Q: A tryptophan on one of the target's helices lies near a second tryptophan on a strand. This target is a SinR family protein from Alphaproteobacteria, possibly just one domain, and the binder is a 94-residue miniprotein.

Target: MSYMIGYDLNREGENYSKKDAALRKHIKEKYPTYWAHLDSTFIVVTDLSAKQIRDDLLPFIDDNDELLVAKLSGEGAWRGFSESGSKWLKDHL

Starting binder: MSRAERRAALRRQRRITRELFREARRNGSARVVDPVSGNTLELRGDGYFSYEDASGEELRMPASKAPAFMAWMRRELRRRLRNGEPPNDYEPAQ

Backbone model:
């Protein structure tokens, strides 16, 4: 199943870069079938539910941060992506 | 772009692909950077294929899908080089 993960980490903290790097590293390791191009966005393929993914990511999310996990239906339309990104999306959405 | 330049670009992509698979067979993993585009291709020791472009796009898939992915990329390169085509768009067929 394919999911979109979107997050908004508070940039005002001195630890923004460290938090962003840790979150991205975890997503890539835990969900190794992924595409990442749009800002603060991953598309991942996993057998976990949206709730399980959200709960897995909560350790990286502070009170001022925002997180959304949404299951994708498989229909998509896009503009301007590379050939590599387009192929990945066609194969995994 | 001339016919000769298109053929050279396709040959380069083919060479990079062969180098990646040859190295992976020998060493269990392989990483190759296309010196013209700066794009990175990796067959990882954990069974996944990674692709990263110069703009920061990153993607990963099971390594079993990598040959079809790279073959498709080469076909798309050939088509774009012949036709001078616009940015890559996708809409589902009606």
């Amino acid at each position: 199943m394919s999911y979109m993960i979107g997050y908004d980490l508070n940039r005002e903290g001195e630890n923004y870069s460290k938090k962003d790097a840790a979150l991205r590293k975890h997503i890539k390791e835990k969900y190794p079938t992924y595409w990442a191009h749009l800002d603060s966005t991953f598309i991942v393929v996993t057998d976990l539910s949206a709730k399980q993914i959200r709960d897995d990511l909560l350790p990286f999310i502070d009170d001022n941060d925002e997180l959304l996990v949404a299951k994708l239906s498989g229909e998509g339309a896009w503009r301007g992506f590379s050939e590599s990104g387009s192929k990945w999306l066609k194969d995994h959405l | 772009m001339s016919r000769a330049e298109r053929r050279a670009a396709l040959r380069r992509q083919r060479r990079i692909t062969r180098e990646l698979f040859r190295e992976a067979r020998r060493n269990g993993s392989a990483r190759v950077v296309d010196p013209v585009s700066g794009n990175t291709l990796e067959l990882r020791g954990d069974g996944y294929f990674s692709y990263e472009d110069a703009s920061g796009e990153e993607l990963r898939m099971p390594a079993s899908k990598a040959p079809a992915f790279m073959a498709w990329m080469r076909r798309e390169l050939r088509r774009r080089l012949r036709n001078g085509e616009p940015p890559n768009d996708y809409e589902p067929a009606q």

How do they meet?

A: The binder's fourth strand pairs with the target strand carrying Tyr34, Trp35 and Ala36. Its second helix lies against the target's Glu83, Ser84 and Lys87, near that helical tryptophan, Trp88. All structures and outcomes here are model predictions, and experiments might disagree. Each mutant is compared with the reference, the best design so far.

Q: What comes of phenylalanine in place of Leu59, with alanine in place of Asn88?

A: This mutant is a better predicted binder and becomes the reference. Phe59 keeps leucine's packing against target Trp35, Ser84 and Trp88 and also reaches Gly85, so the ring may fill that space more fully. Ala88, in a loop, loses a backbone hydrogen bond to target Gly80. Neither substitution can take sole credit.

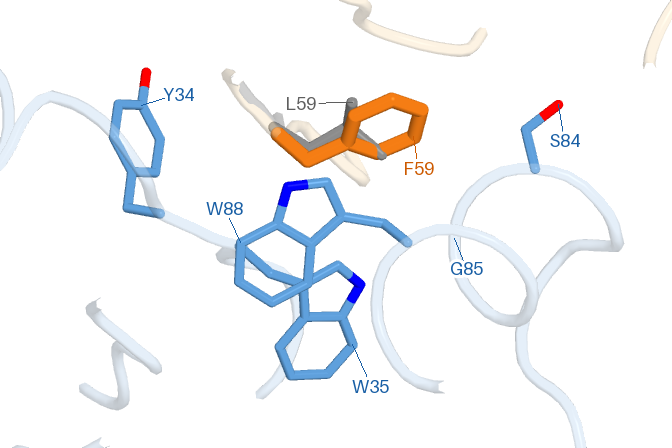
Phenylalanine in place of Leu59 near Trp35, Ser84, Gly85 and Trp88, with the old side chain gray, the new one orange and target residues blue. In every panel, a dashed line is a polar contact in that particular model; only those that persist from model to model count as bonds in the text.

Q: And arginine in place of Glu57, on the same strand?

A: It is expected to be a stronger binder and takes over as the reference. Glutamate hydrogen-bonded to target Trp35 and Ser82, whereas arginine keeps only the packing against His37. These contacts don't explain the gain.

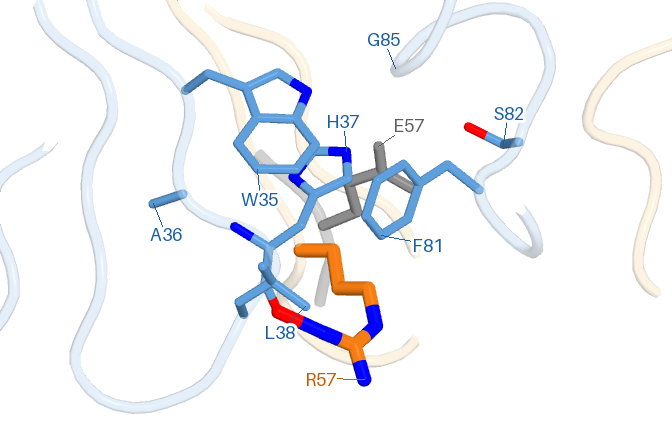
Arginine in place of Glu57, near target Trp35, His37 and Ser82.

Q: What about phenylalanine in place of Tyr51, on the third strand?

A: Predicted binding is about the same, so the reference stays. Either ring rests on target Ser84, suggesting that the hydroxyl adds little.

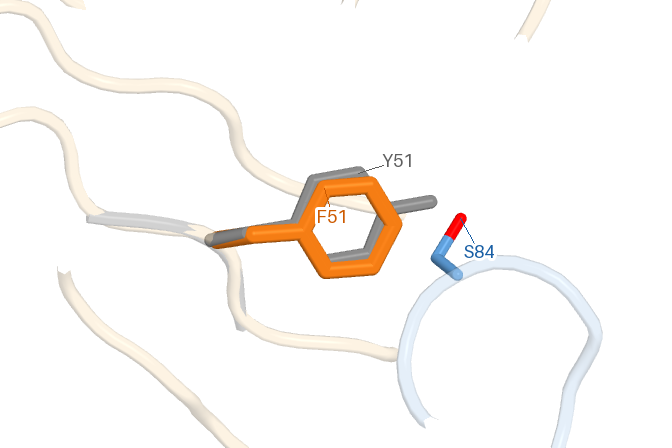
Phenylalanine in place of Tyr51, beside target Ser84.

Q: Tyrosine in place of Ala88?

A: The mutant is about as likely to bind, by the model, and isn't kept. Alanine touches target Glu83 in the reference, while the larger ring finds no lasting contact.

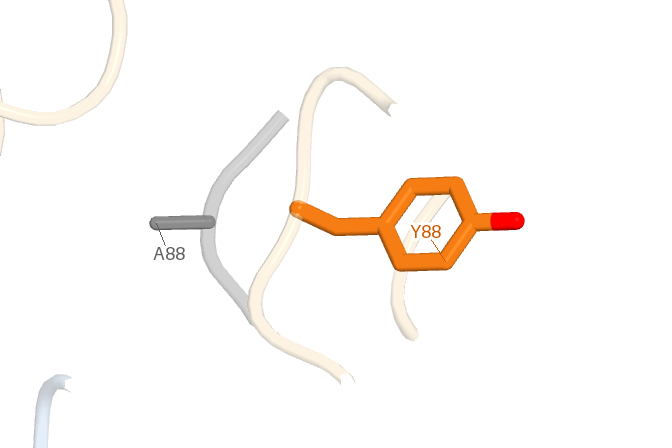
Tyrosine in place of Ala88, with the old binder overlaid on the new pose.

Q: How about valine in place of Glu58, with glutamine in place of Asp89?

A: That is a far poorer predicted binder. Valine keeps the backbone pairing with target Ala36 but loses the salt bridge to Lys28 and the hydrogen bond to Tyr34. Gln89, in the loop, gives up aspartate's contacts with target Ser84. Either loss could contribute.

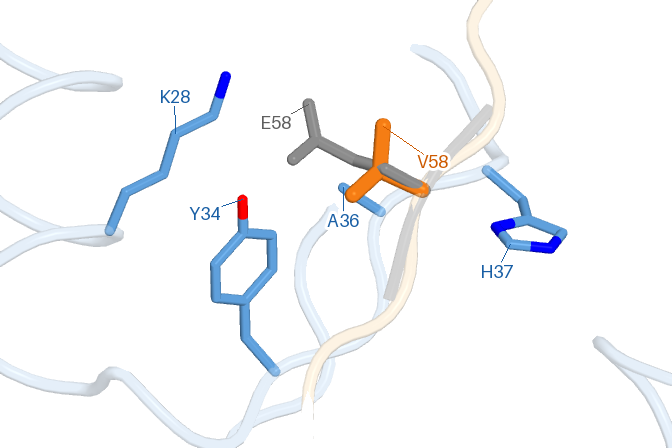
Valine in place of Glu58, near target Lys28, Tyr34 and Ala36.

Q: And asparagine in place of Asp89, alone?

A: Expected binding hardly changes, and the reference stands. The contacts with target Ser84 disappear here too, which points to position 58 as the likelier cause of the previous drop.

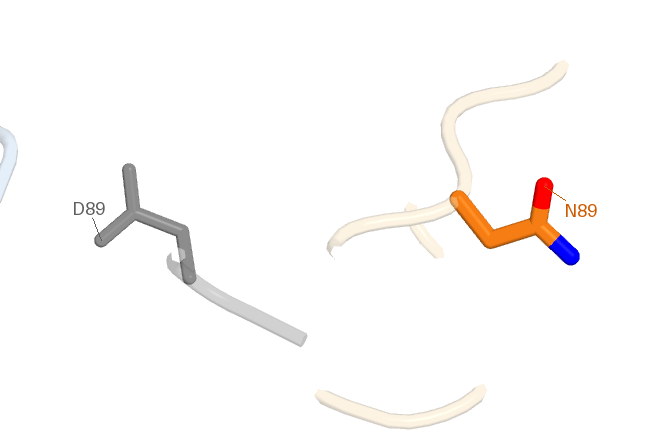
Asparagine in place of Asp89, with the old binder overlaid on the new pose.

Q: On the second helix, what does glutamine in place of Met73 do?

A: It makes the design more likely to bind, by the model, and this is the new reference. Methionine only grazed target Ser84, whereas glutamine hydrogen-bonds to it. An amide plausibly suits that small polar residue better. Binder Glu76 and Asp89 also settle against target Glu83, despite their matching charges.

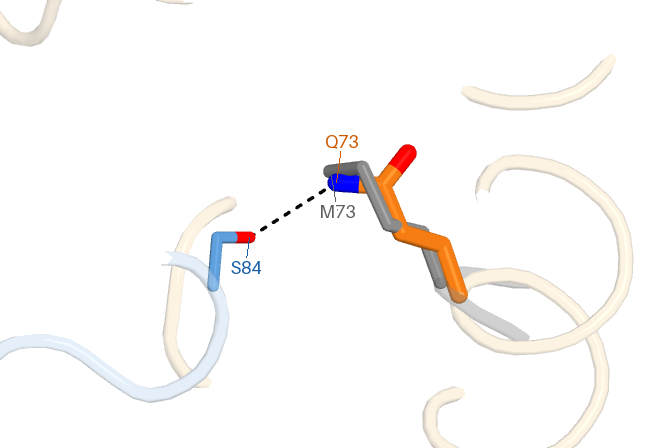
Glutamine in place of Met73, beside target Ser84.

Q: Isoleucine in place of Arg60, with glutamate in place of Trp72?

A: A much weaker binder is expected, and the model cannot place it reliably. In the reference, Arg60 lies against target Pro32 and hydrogen-bonds to Tyr34, while Trp72 covers Glu83, Ser84 and Lys87. Losing both large side chains probably removes too much packing, though their shares can't be separated.

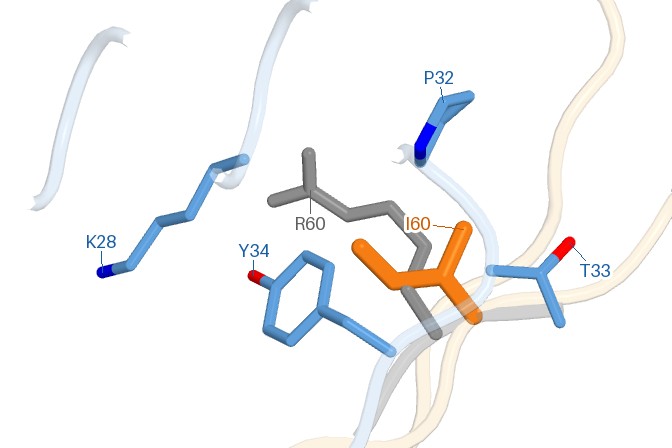
Isoleucine in place of Arg60, overlaid on the earlier pose near target Pro32 and Tyr34.

Q: What about aspartate in place of Glu58, with valine in place of Phe59?

A: This mutant is far less likely to bind, by the model. Aspartate keeps the salt bridge to target Lys28, but valine reaches only the two tryptophans, losing Ser84 and Gly85. The binder shifts, and its Trp72 and Gln73 also leave Ser84. Valine may be too small to support that arrangement.

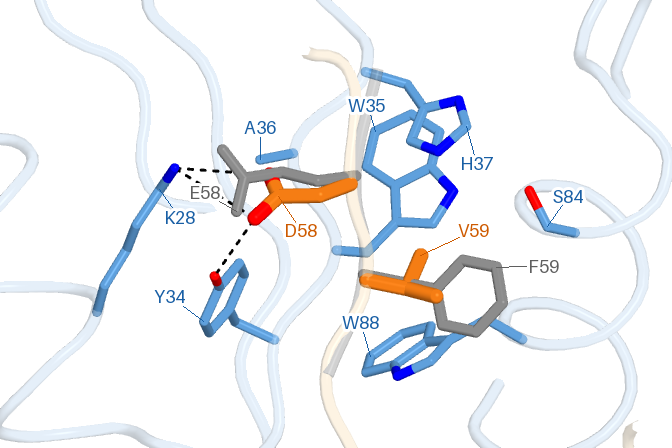
Aspartate in place of Glu58 and valine in place of Phe59, near target Lys28, Trp35 and Trp88.

Q: Tyrosine in place of Arg80, on the second helix?

A: The result is a poorer predicted binder. Arginine forms a salt bridge with target Glu83, which the neutral ring cannot replace, and tyrosine makes no lasting contact.

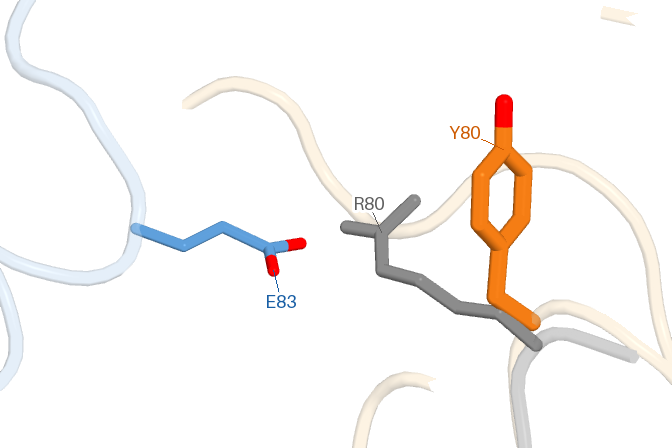
Tyrosine in place of Arg80, near target Glu83.

Q: And lysine in place of Arg57, with leucine in place of Phe69?

A: These are expected to give a weaker binder. Lysine still rests on target His37. Leu69, on the helix, keeps target Lys87 but loses Ser84, as does binder Trp72. Thinner packing could be responsible, but lysine may share the blame.

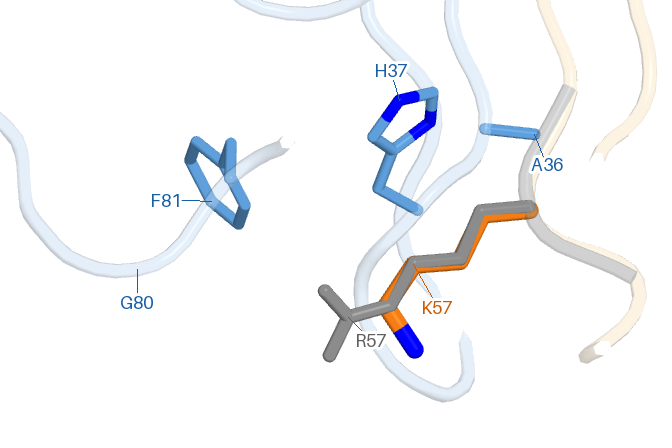
Lysine in place of Arg57, near target Ala36 and His37.

Q: What happens with aspartate in place of Arg80?

A: It is a much poorer predicted binder. The salt bridge gives way to a negative charge beside target Glu83. Repulsion would explain why this costs more than tyrosine does.

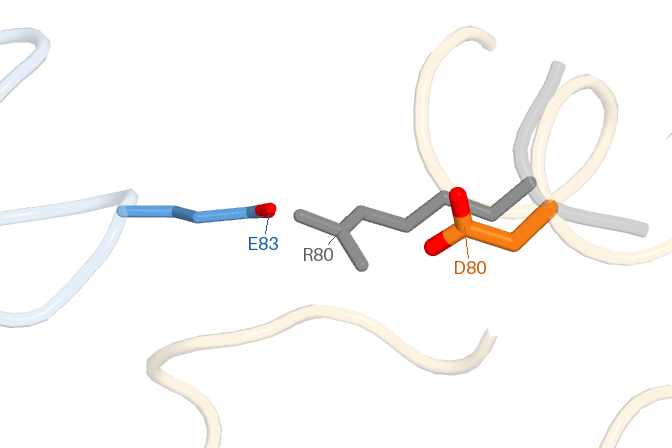
Aspartate in place of Arg80, near target Glu83.

Q: Lysine in place of Glu58?

A: By the model, the mutant is much less likely to bind. Backbone pairing survives, but the salt bridge to target Lys28 and the hydrogen bond to Tyr34 vanish, as with valine. This single substitution suggests that strand pairing needs the support of an acidic side chain here.

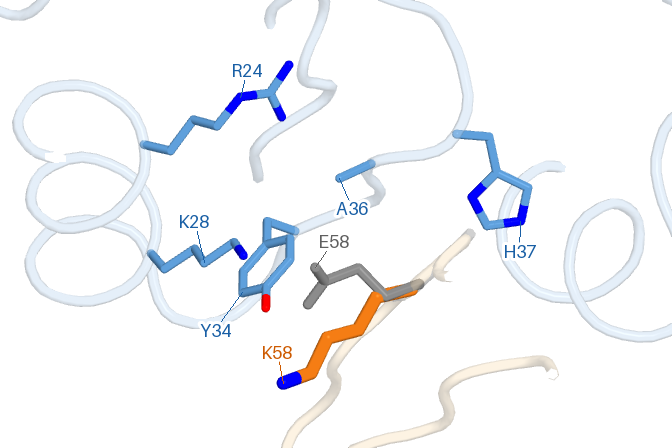
Lysine in place of Glu58, near target Arg24, Lys28 and Tyr34.

Q: How about valine in place of Phe59, with tyrosine in place of Phe69?

A: Expect a far weaker binder. Tyr69 keeps its packing and adds a hydrogen bond to the backbone of target Ser84. Val59 again loses Ser84 and Gly85, and binder Trp72 and Gln73 again let go of Ser84. The repetition implicates valine, without isolating it.

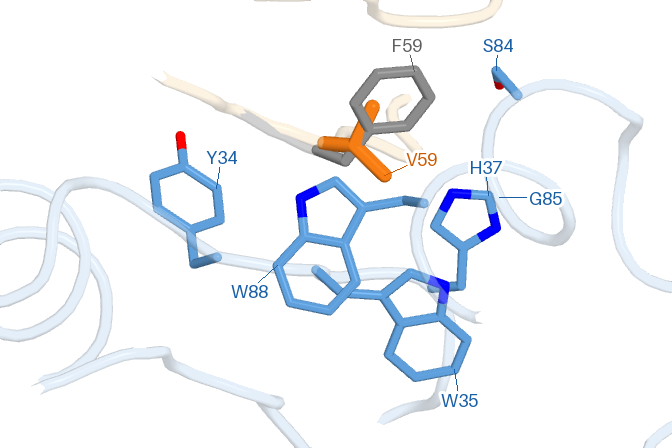
Valine in place of Phe59, near target Trp35, Ser84, Gly85 and Trp88.

Q: Aspartate in place of Glu58, with isoleucine in place of Met61?

A: Together they make a poorer predicted binder. Aspartate retains glutamate's contacts, and position 61 only brushes the target either way. Hydrogen bonds from binder Lys65 to target His92 and from binder Gln73 to target Ser84 disappear, though which substitution causes that is unclear.

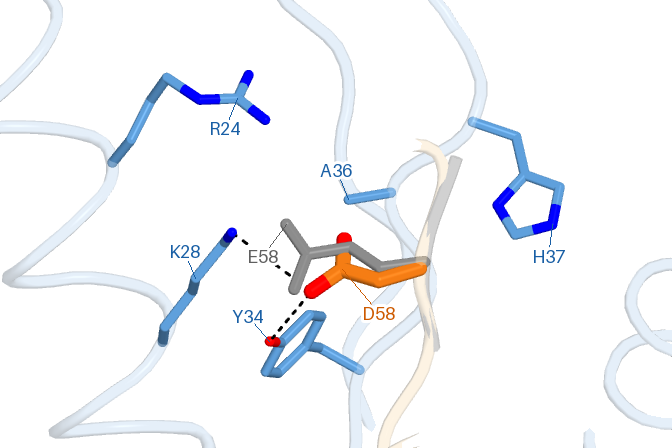
Aspartate in place of Glu58, near target Lys28 and Tyr34.

Q: And tyrosine in place of Phe59, with valine in place of Arg60?

A: The pair is expected to be a much weaker binder. Tyrosine preserves the ring's packing and adds a hydrogen bond to target His37. Valine keeps the backbone bonds but loses target Pro32 and the side-chain hydrogen bond to Tyr34. Arginine's reach may matter, although the new hydroxyl could also fit badly.

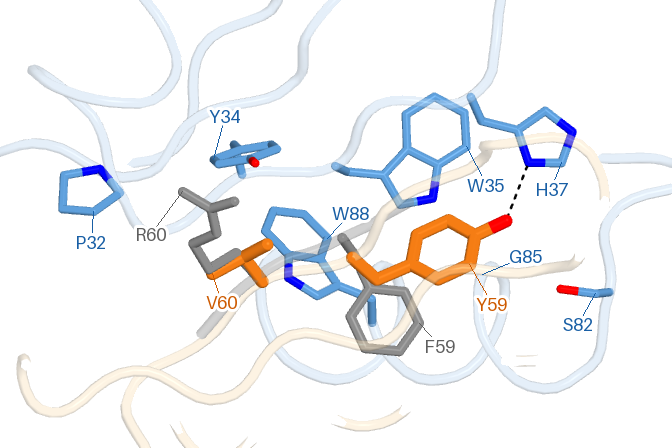
Tyrosine in place of Phe59 and valine in place of Arg60, near target Pro32, Tyr34 and His37.

Q: What does methionine in place of Gly56 do, on the fourth strand?

A: It leaves the design far less likely to bind, by the model. Both residues just skim target Ala36, so direct contacts offer no explanation. Glycine may permit a backbone shape that the binder needs.

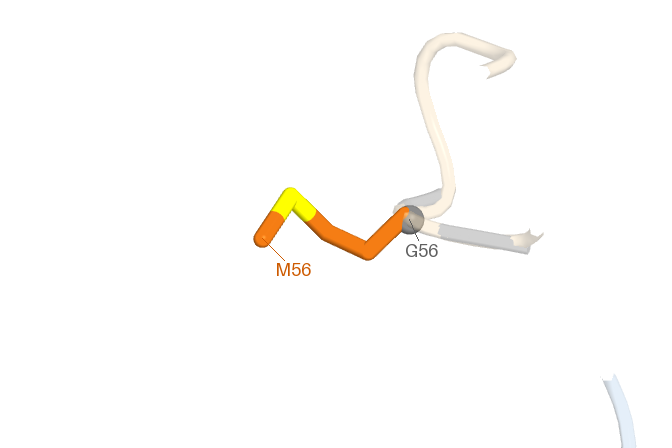
Methionine in place of Gly56.

Q: Proline in place of the binder's Arg79?

A: That gives a poorer predicted binder. Arg79 hardly meets target Glu83, but the mutant also loses the salt bridge from neighbouring Arg80 and the hydrogen bond from Gln73. Proline lacks a backbone hydrogen to donate and probably distorts this helix.

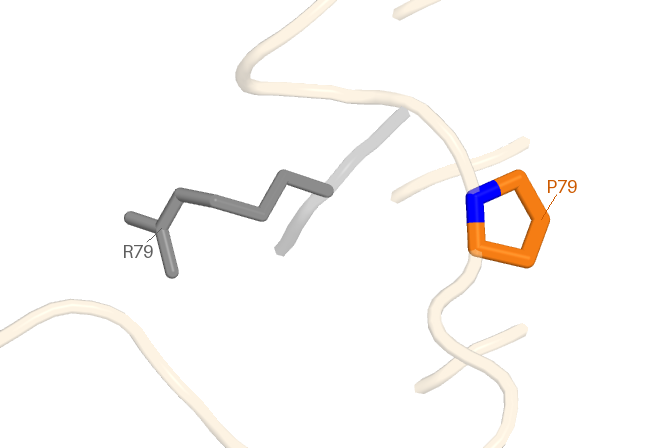
Proline in place of Arg79, with the old binder overlaid on the new pose.

Q: What about phenylalanine in place of Tyr51, with leucine in place of Phe59?

A: A far weaker binder is expected. Phe51 still rests on target Ser84, while leucine loses Trp35 and Gly85 and picks up His37. Since Phe51 alone made little difference in an earlier reference, leucine is the likely cause.

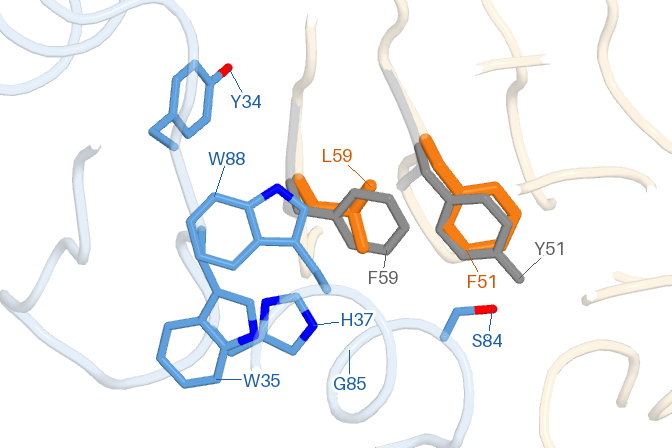
Leucine in place of Phe59 and phenylalanine in place of Tyr51, near target Trp35, Ser84 and Trp88.

Q: Which design is best overall?

A: The reference carrying Arg57, Phe59, Gln73 and Ala88. It is a far better predicted binder than the starting design, with a confidently modelled interface.

Final binder: MSRAERRAALRRQRRITRELFREARRNGSARVVDPVSGNTLELRGDGYFSYEDASGREFRMPASKAPAFMAWQRRELRRRLRNGEPPADYEPAQ

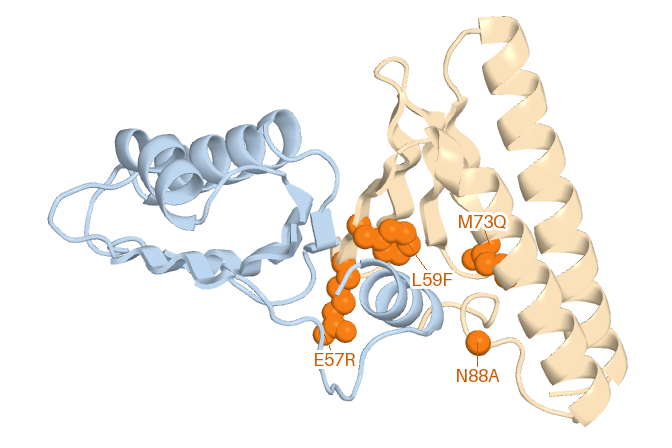
The final complex, with the target pale blue, the binder pale orange and side chains that differ from the start as orange spheres.

Q: What does this target want from a binder?

A: The predictions favor a strand paired with target Tyr34 and Ala36, carrying glutamate at 58 for Lys28, phenylalanine at 59 against Trp35, Gly85 and Trp88, and probably a long arginine at 60 over Pro32 and Tyr34. Arginine beats glutamate at 57, for unclear reasons. On the binder's helix, they favor glutamine at 73 for target Ser84 and arginine at 80 for Glu83, with less direct support for aromatic rings at 69 and 72 against Lys87.

Binder positions 51, 88 and 89 appear more tolerant. The predictions argue against removing the acid at 58, shrinking 59, putting an acid at 80, adding bulk at Gly56 or placing proline in the contacting helix.